# Tuning a minibinder against a COQ10 START domain protein

The target is a coenzyme Q-binding protein COQ10 START domain-containing protein from Pseudonocardiaceae.

Target sequence: MTGARYRFRSSWLLPGTVPERVFDVVTDLAGYPKWWSDVRAVRRVDDDTAELVCRSRLPFRIVVRMHRDHQDERTGLMRVRLSGDLDGTLAGAVRAAGAGTLLEITQDVQARKELLRRFDTVARPLFRANHALMMRRGHRGLSAYLA

Starting binder: EEEEFTEEELRELERVLRELEDIFLRFREFASEFGISDDEFEEQFEEEFREILERAEREFRRGGRGTFENYLKILNAILEAMREFREEFRRRHR

In silico complex, binder last:
């Protein structure tokens, strides 16, 4: 296992909305900057590919391409492959949860910036903290957007 | 693999990362007073970030007691290295 690999799981409860609406918003990559402040820009490359520029509180940008790998409205399952500053997969699943929707997110990524690979011991806590806070902002932003 | 943080832990992490961002933004503001554009600053800062990580790694002591306590020690080492970088930059441009 390389020192720059990260695996994350997140569960976002989204009250008062249906899975179909959550699925439509989350799969609309161009719309991400409208609700997720950490996503600064999105450029559409083609129907299945977009380039995202992300910046959180860390003083550098993360630029990734997302390639749509699987997207099935009927099952609520989606997966993109990531390349660029992060390589790997990002998968999502939506399902009904009471009067709302539960969005399960799994990420299995490898950081490709040489600095982060070379200094993994000190960079790992930094990236884990940044990721956790970025996901909290995304959860809150999506909740507000859907309300 | 990656453990979830508690709500209390997230509040602590947010405080530390906010301090990191604040130092960076004040540093960028200071640099702009000398005509350095945001793009130039970010490019130069990325190179200096290597030295920040090196300083933090040199000062990091392995063998923490709890996982979260060890996380805070490392993040604080990075924060201190950023403060030192800011002071060195100010001295060079005084």
């Amino acid at each position: 296992m390389t020192g720059a690999r990260y695996r994350f799981r997140s569960s976002w409860l989204l009250p008062g909305t249906v899975p179909e609406r959550v699925f439509d918003v989350v799969t609309d990559l161009a719309g991400y900057p409208k609700w997720w402040s950490d996503v600064r820009a999105v450029r559409r490359v083609d129907d299945d590919t977009a380039e995202l520029v992300c910046r959180s509180r860390l003083p550098f940008r993360i630029v990734v391409r997302m390639h749509r790998d699987h997207q099935d409205e009927r099952t609520g399952l989606m997966r993109v492959r990531l390349s660029g500053d992060l390589d790997g997969t990002l998968a999502g699943a939506v399902r009904a949860a009471g009067a709302g929707t539960l969005l399960e997110i799994t990420q299995d990524v490898q950081a490709r910036k040489e600095l982060l690979r070379r200094f993994d011991t000190v960079a790992r806590p930094l990236f884990r903290a940044n990721h956790a806070l970025m996901m909290r902002r995304g959860h809150r932003g999506l909740s507000a957007y859907l309300a | 693999e990656e453990e979830e943080f508690t709500e209390e832990e997230l509040r602590e992490l947010e405080r530390v990362l906010r301090e990191l961002e604040d130092i960076f933004l004040r540093f960028r503001e200071f640099a702009s007073e000398f005509g350095i554009s945001d793009d130039e600053f970010e490019e130069q800062f990325e190179e200096e970030f290597r030295e920040i990580l090196e300083r933090a790694e040199r000062e990091f002591r392995r063998g923490g007691r709890g996982t979260f306590e060890n996380y805070l020690k490392i993040l604080n080492a990075i924060l201190e290295a950023m403060r030192e970088f800011r002071e060195e930059f100010r001295r060079r441009h005084r």

Every structure and effect described here is a computed prediction, with nothing measured.

## Glutamates along helices 1 and 2

The first candidate changes the binder's Glu14 to Ser in helix 1, and Glu42 to Asn, Glu54 to Pro and Glu57 to Leu in helix 2. Predicted affinity falls sharply. Originally, Glu14 forms a salt bridge with the target's Arg136, Glu42 pairs with its Arg55 and Arg61, and the other two touch its Phe119 and Val122. The candidate cannot be placed reliably, so its contacts are unknown. Lost charge and a helix-breaking proline are both plausible causes.

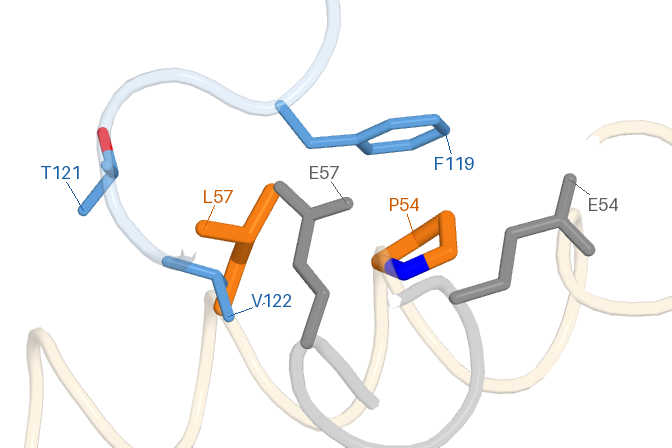
Glu57 to Leu and Glu54 to Pro near the target's Phe119, Thr121 and Val122, with old side chains gray, new ones orange and target residues blue. Each close-up shows one of several predicted models, with close polar atoms joined by dashes; the text follows the consensus of the predictions, so the two can differ.

Glu14 to Gln with Glu57 to Met is predicted to destabilize the complex. Met57 adds contact with the target's Phe119, while Gln14 trades the salt bridge to Arg136 for a hydrogen bond. The extra nonpolar contact may not repay the missing charge.

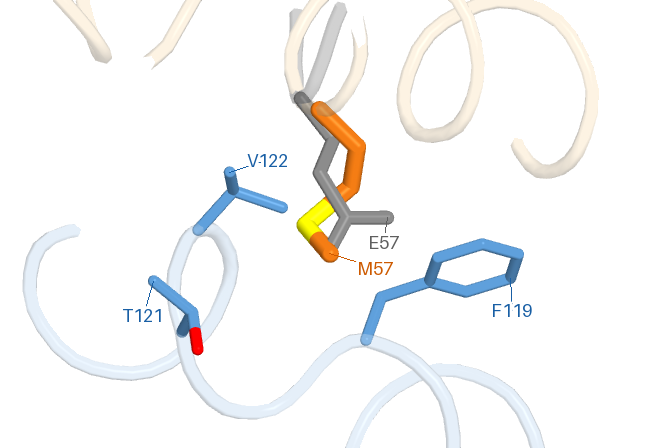
Glu57 to Met beside the target's Phe119, Thr121 and Val122.

## Helix 3 and the target's Arg128

Combining Glu7 to Asp in helix 1, Phe49 to Leu in helix 2, and Tyr71 to Leu and Leu75 to Gly in helix 3 brings a predicted loss. Asp7 still pairs with the target's Arg136, but residue 49 shifts from the target's Phe60 to its Leu115. Leu71 cannot make tyrosine's hydrogen bond to Arg128, and Gly75 has no side chain to reach Leu126. Any of these losses could contribute.

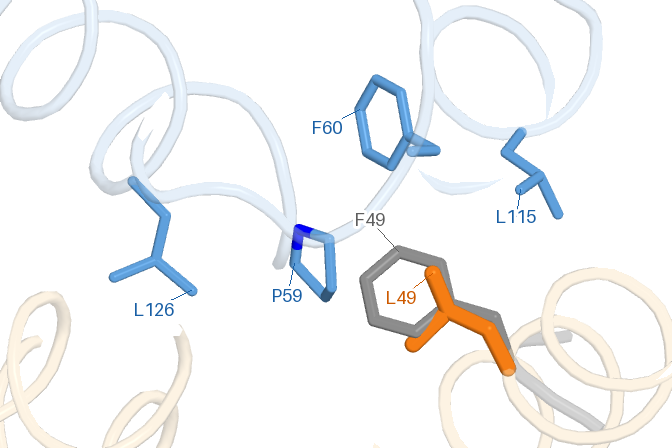
Phe49 to Leu among the target's Pro59, Phe60, Leu115 and Leu126.

With Tyr71 to Trp alone, the binder is predicted to bind more weakly. The larger ring still lies against the target's Pro125 and Arg128, but the hydrogen bond to the arginine disappears, suggesting that a polar partner matters more here than bulk.

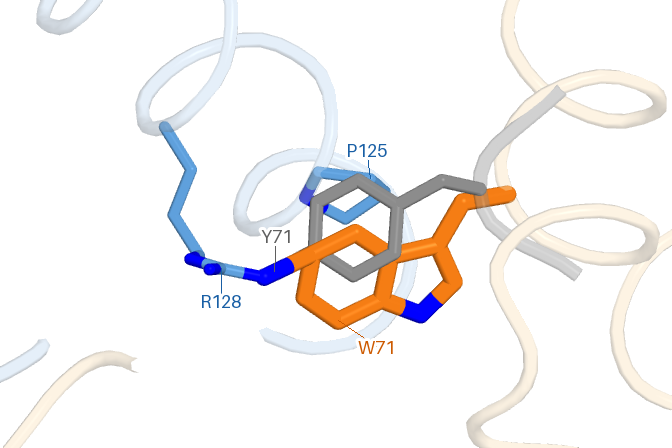
Tyr71 to Trp against the target's Pro125 and Arg128.

Tyr71 to Asp gives a large predicted gain. Aspartate keeps the contact with the target's Pro125 and replaces the hydrogen bond to Arg128 with a salt bridge, the likely source of the benefit. The binder's Glu57 also gains hydrogen bonds to the target's Thr121. This candidate replaces the starting design as the incumbent.

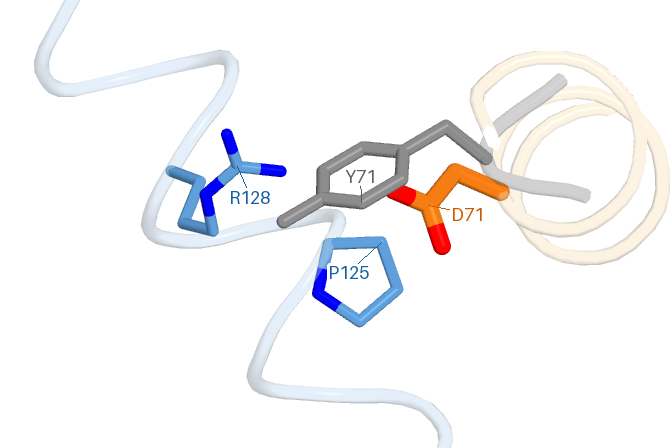
Tyr71 to Asp beside the target's Pro125 and Arg128.

## Around the target's Val122 and Leu126

Phe60 to Asn, in the binder's loop after helix 2, leaves predicted affinity about level. The ring's contact with the target's Val122 gives way to a glancing one with Thr121, while the binder's Glu57 drops its hydrogen bonds and returns to Val122. The ring seems dispensable, but the incumbent stays.

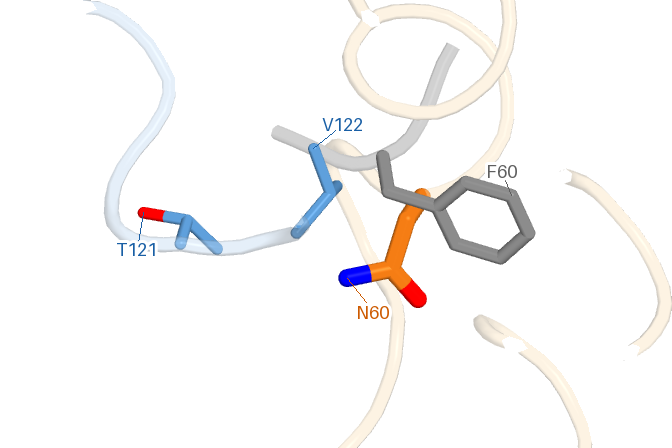
The binder's Phe60 to Asn near the target's Thr121 and Val122.

Leu53 to Arg in helix 2, with Arg62 to Lys in the following loop, is predicted to destabilize the complex severely. Leu53 nestles against the target's Leu115, Phe119 and Val122, whereas arginine only skims the last two. Residue 62 has little contact to lose, so the likelier culprit is a charge placed against a hydrophobic patch.

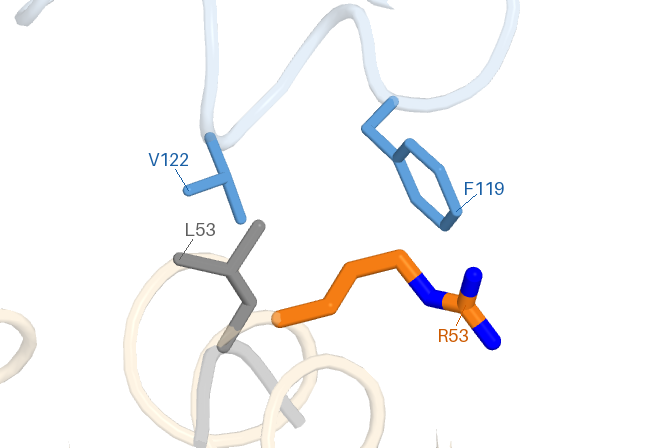
Leu53 to Arg near the target's Phe119 and Val122, with the old binder overlaid on the new pose.

Glu21 to Asp and Phe24 to Leu in helix 1, together with Glu42 to Ile and Leu75 to Phe, lower predicted affinity. Phe75 spreads from the target's Leu126 onto Pro125 and Ala129, and Leu24 still meets Pro59. However, the shorter Asp21 loses its salt bridge to Arg57, and Ile42 cannot pair with Arg55 or Arg61. Wider nonpolar contact apparently fails to compensate.

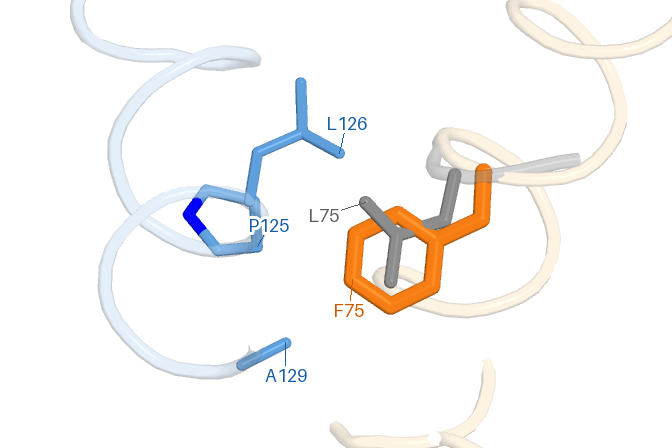
Leu75 to Phe against the target's Pro125, Leu126 and Ala129.

## The N-terminal loop and the face of helix 2

Glu1 to Phe, at the binder's tip, makes little predicted difference. A salt bridge to the target's Arg9 is exchanged for ring contacts with Arg7, Phe8, Arg9 and Thr106, perhaps an even trade. The incumbent keeps Glu1.

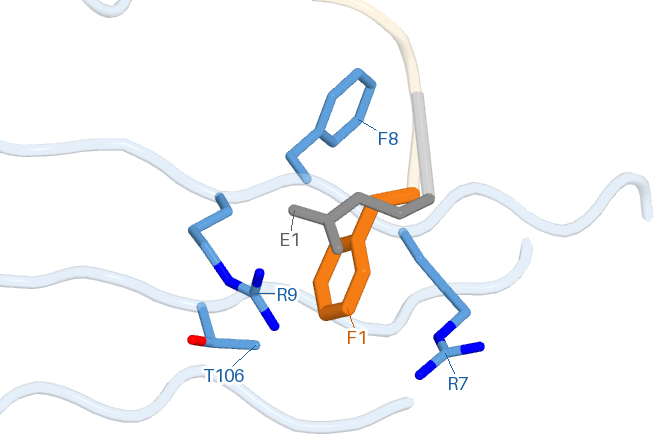
Glu1 to Phe beside the target's Arg7, Phe8, Arg9 and Thr106.

A large predicted loss follows Phe5 to Asn in the N-terminal loop with Glu42 to Lys. Phe5 covers the target's Arg128 and Ala132, but asparagine merely brushes Ala132. Lys42 makes no lasting contact, as might be expected of a positive charge facing Arg55 and Arg61. Either substitution could be responsible.

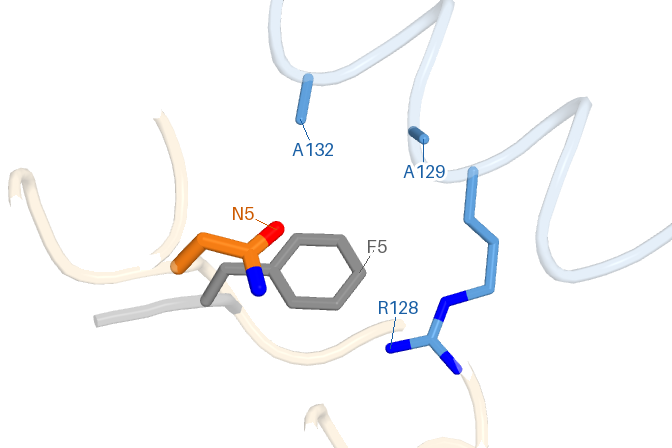
Phe5 to Asn near the target's Arg128, Ala129 and Ala132.

Leu13 to Ser in helix 1, Glu46 to Phe and Ala56 to Leu in helix 2, and Ile78 to Val in helix 3 are jointly predicted to be neutral. Phe46 gives up a salt bridge to the target's Lys113 and lies across Leu115, Arg118 and Phe119. Ser13 and Leu56 loosen contact with Ala129 and Val122 respectively, while Val78 settles against Leu126. Gains and losses may cancel, and none of the substitutions is kept.

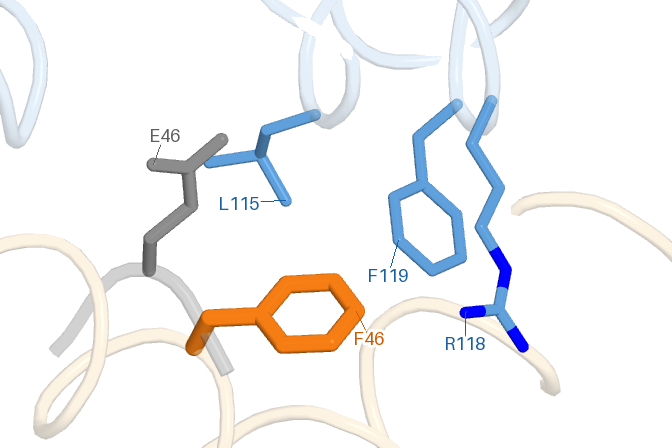
Glu46 to Phe by the target's Leu115, Arg118 and Phe119, with the old binder overlaid on the new pose.

The candidate carrying Glu1 to Arg, Glu42 to Met, Phe45 to Tyr and Leu75 to Met is predicted to bind more weakly. Tyr45, in helix 2, preserves contact with the target's Pro59, and Met75 adds Pro125 and Ala129. But the salt bridges from positions 1 and 42 vanish, again suggesting that extra nonpolar contact is a poor exchange for them.

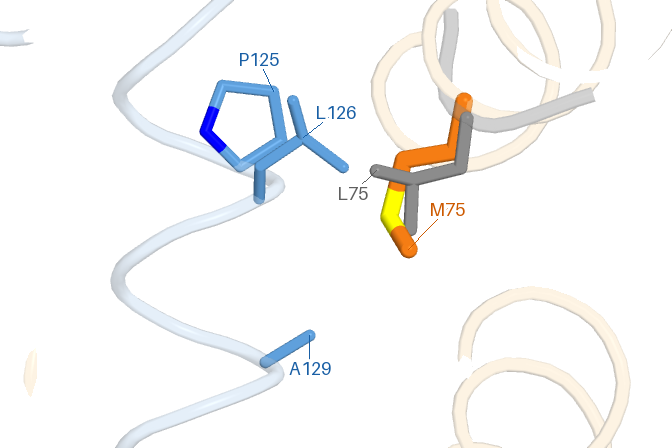
Leu75 to Met against the target's Pro125, Leu126 and Ala129.

Leu53 to Phe scarcely moves predicted affinity. The ring retains the target's Leu115, Phe119 and Val122 and also reaches Ala123 and Leu126, though the binder's salt bridges from Asp39 and Glu42 to Arg61 lapse. The patch appears to accept either hydrophobic residue, and Leu53 stays.

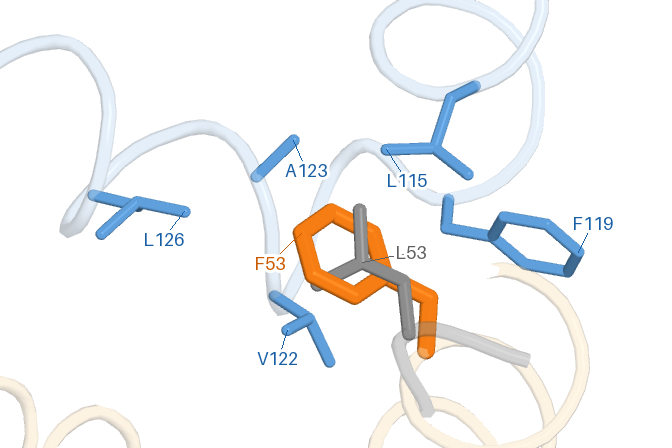
Leu53 to Phe among the target's Leu115, Phe119, Val122, Ala123 and Leu126.

## The target's Arg57 loop and other basic sites

Predicted affinity holds steady with Glu21 to Ala. Alanine still touches the target's Arg57 without the salt bridge, so that pairing seems to contribute little. This makes Asp21 a less likely cause of the earlier loss. The incumbent is unchanged.

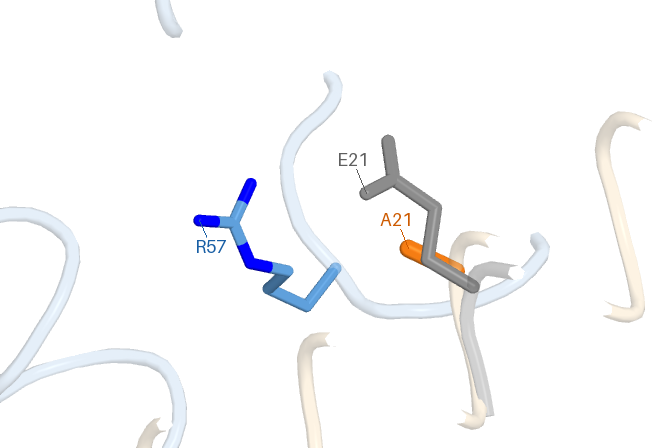
Glu21 to Ala beside the target's Arg57.

Asp39 to Thr with Arg50 to Ala, both in helix 2, is predicted to stabilize the complex. Thr39 surrenders a salt bridge to the target's Arg61, and Ala50 only grazes Phe119, where arginine made firmer contact. However, Arg50 also sat close to the target's Arg118, so removing it plausibly relieves repulsion. The binder's Glu46 gains a hydrogen bond to the Arg61 backbone too. Both substitutions enter the incumbent.

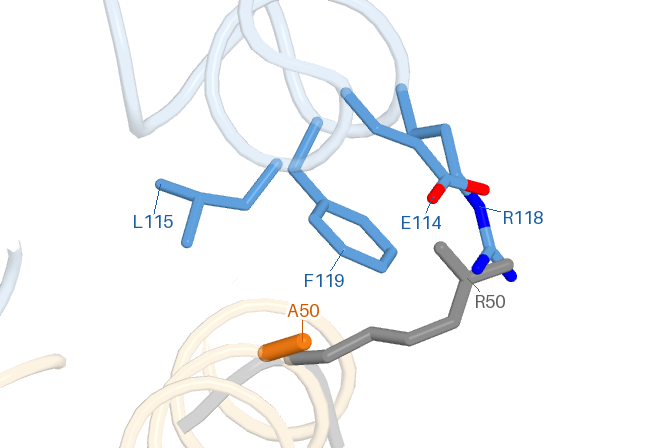
Arg50 to Ala near the target's Glu114, Leu115, Arg118 and Phe119.

With Phe5 to Tyr, Leu17 to Glu in helix 1, Glu54 to Gly and Ile74 to Val in helix 3, predicted affinity rises. Glu17 keeps leucine's contacts with the target's Arg57, Leu58 and Leu133, adding salt bridges to Arg57 and Arg137 and a hydrogen bond to the Arg57 backbone. Tyr5 extends to Ala129, Val74 still meets Val122 and Pro125, and Gly54 largely leaves Phe119. Glu17 is an appealing explanation, although its effect is not isolated. All four carry forward.

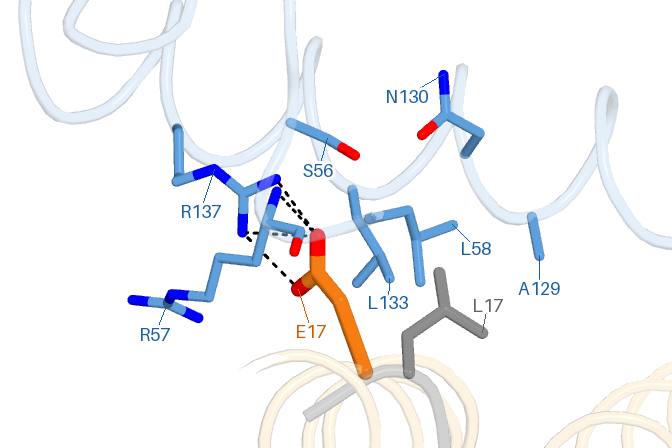
Leu17 to Glu among the target's Ser56, Arg57, Leu58, Ala129, Asn130, Leu133 and Arg137.

Glu1 to Ile, Glu2 to Lys, Phe45 to Leu and Asp71 to Glu together produce a steep predicted loss. Leu45 and Glu71 preserve their predecessors' contacts, but Ile1 lets go of the target's Arg9. Glu2 had paired with Arg124 and Arg128, touched Tyr6 and Phe8, and formed a backbone hydrogen bond with Arg7, whereas lysine hardly reaches Arg128. Reversing this charge probably unseats the N-terminal loop.

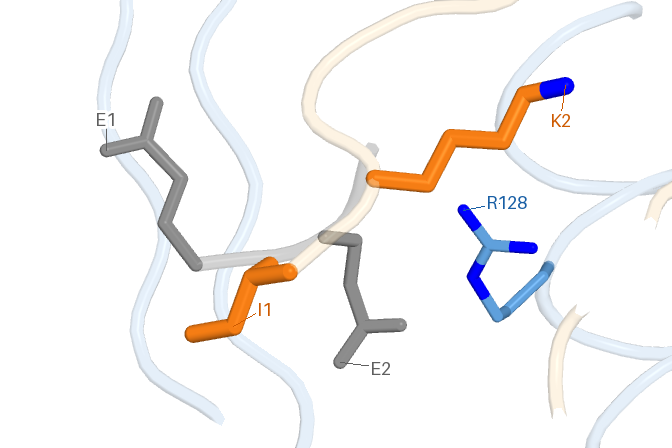
Glu2 to Lys and Glu1 to Ile near the target's Arg128, with the old binder overlaid on the new pose.

## What the target asks of a binder

The best design carries Phe5 to Tyr, Leu17 to Glu, Asp39 to Thr, Arg50 to Ala, Glu54 to Gly, Tyr71 to Asp and Ile74 to Val. It is predicted to bind far more tightly than the starting binder, with a confidently modelled interface.

Final binder: EEEEYTEEELRELERVERELEDIFLRFREFASEFGISDTEFEEQFEEEFAEILGRAEREFRRGGRGTFENDLKVLNAILEAMREFREEFRRRHR

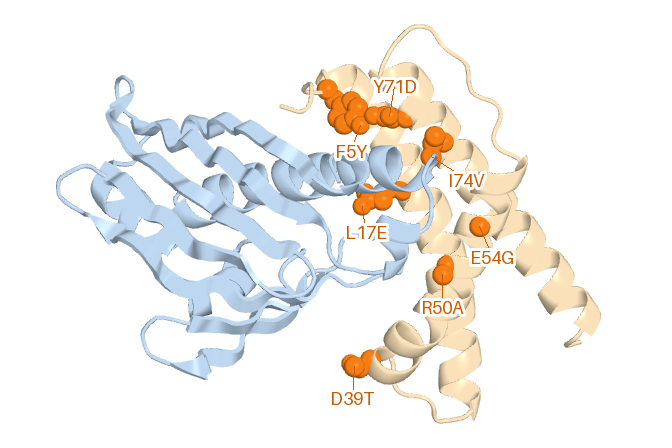
The final complex, with the target pale blue, the binder pale orange and side chains that differ from the start as orange spheres.

The predictions favor acidic side chains facing this target's many arginines. The clearest case is the binder's Asp71 opposite Arg128, the only substitution to give a predicted gain on its own. Evidence from combined substitutions also supports Glu2 by Arg124 and Arg128, Glu14 by Arg136, Glu17 between Arg57 and Arg137, and Glu42 by Arg55. Some salt bridges appear expendable, including those from binder positions 21 and 39.

Alongside these charges, the predictions favor an aromatic ring at binder position 5, over the target's Arg128 and Ala132, and leucine or phenylalanine at 53, against its Leu115 and Phe119. They argue against positive charges at binder positions 2, 42, 50 and 53, against tryptophan at 71, and against giving up several salt bridges for more hydrophobic bulk.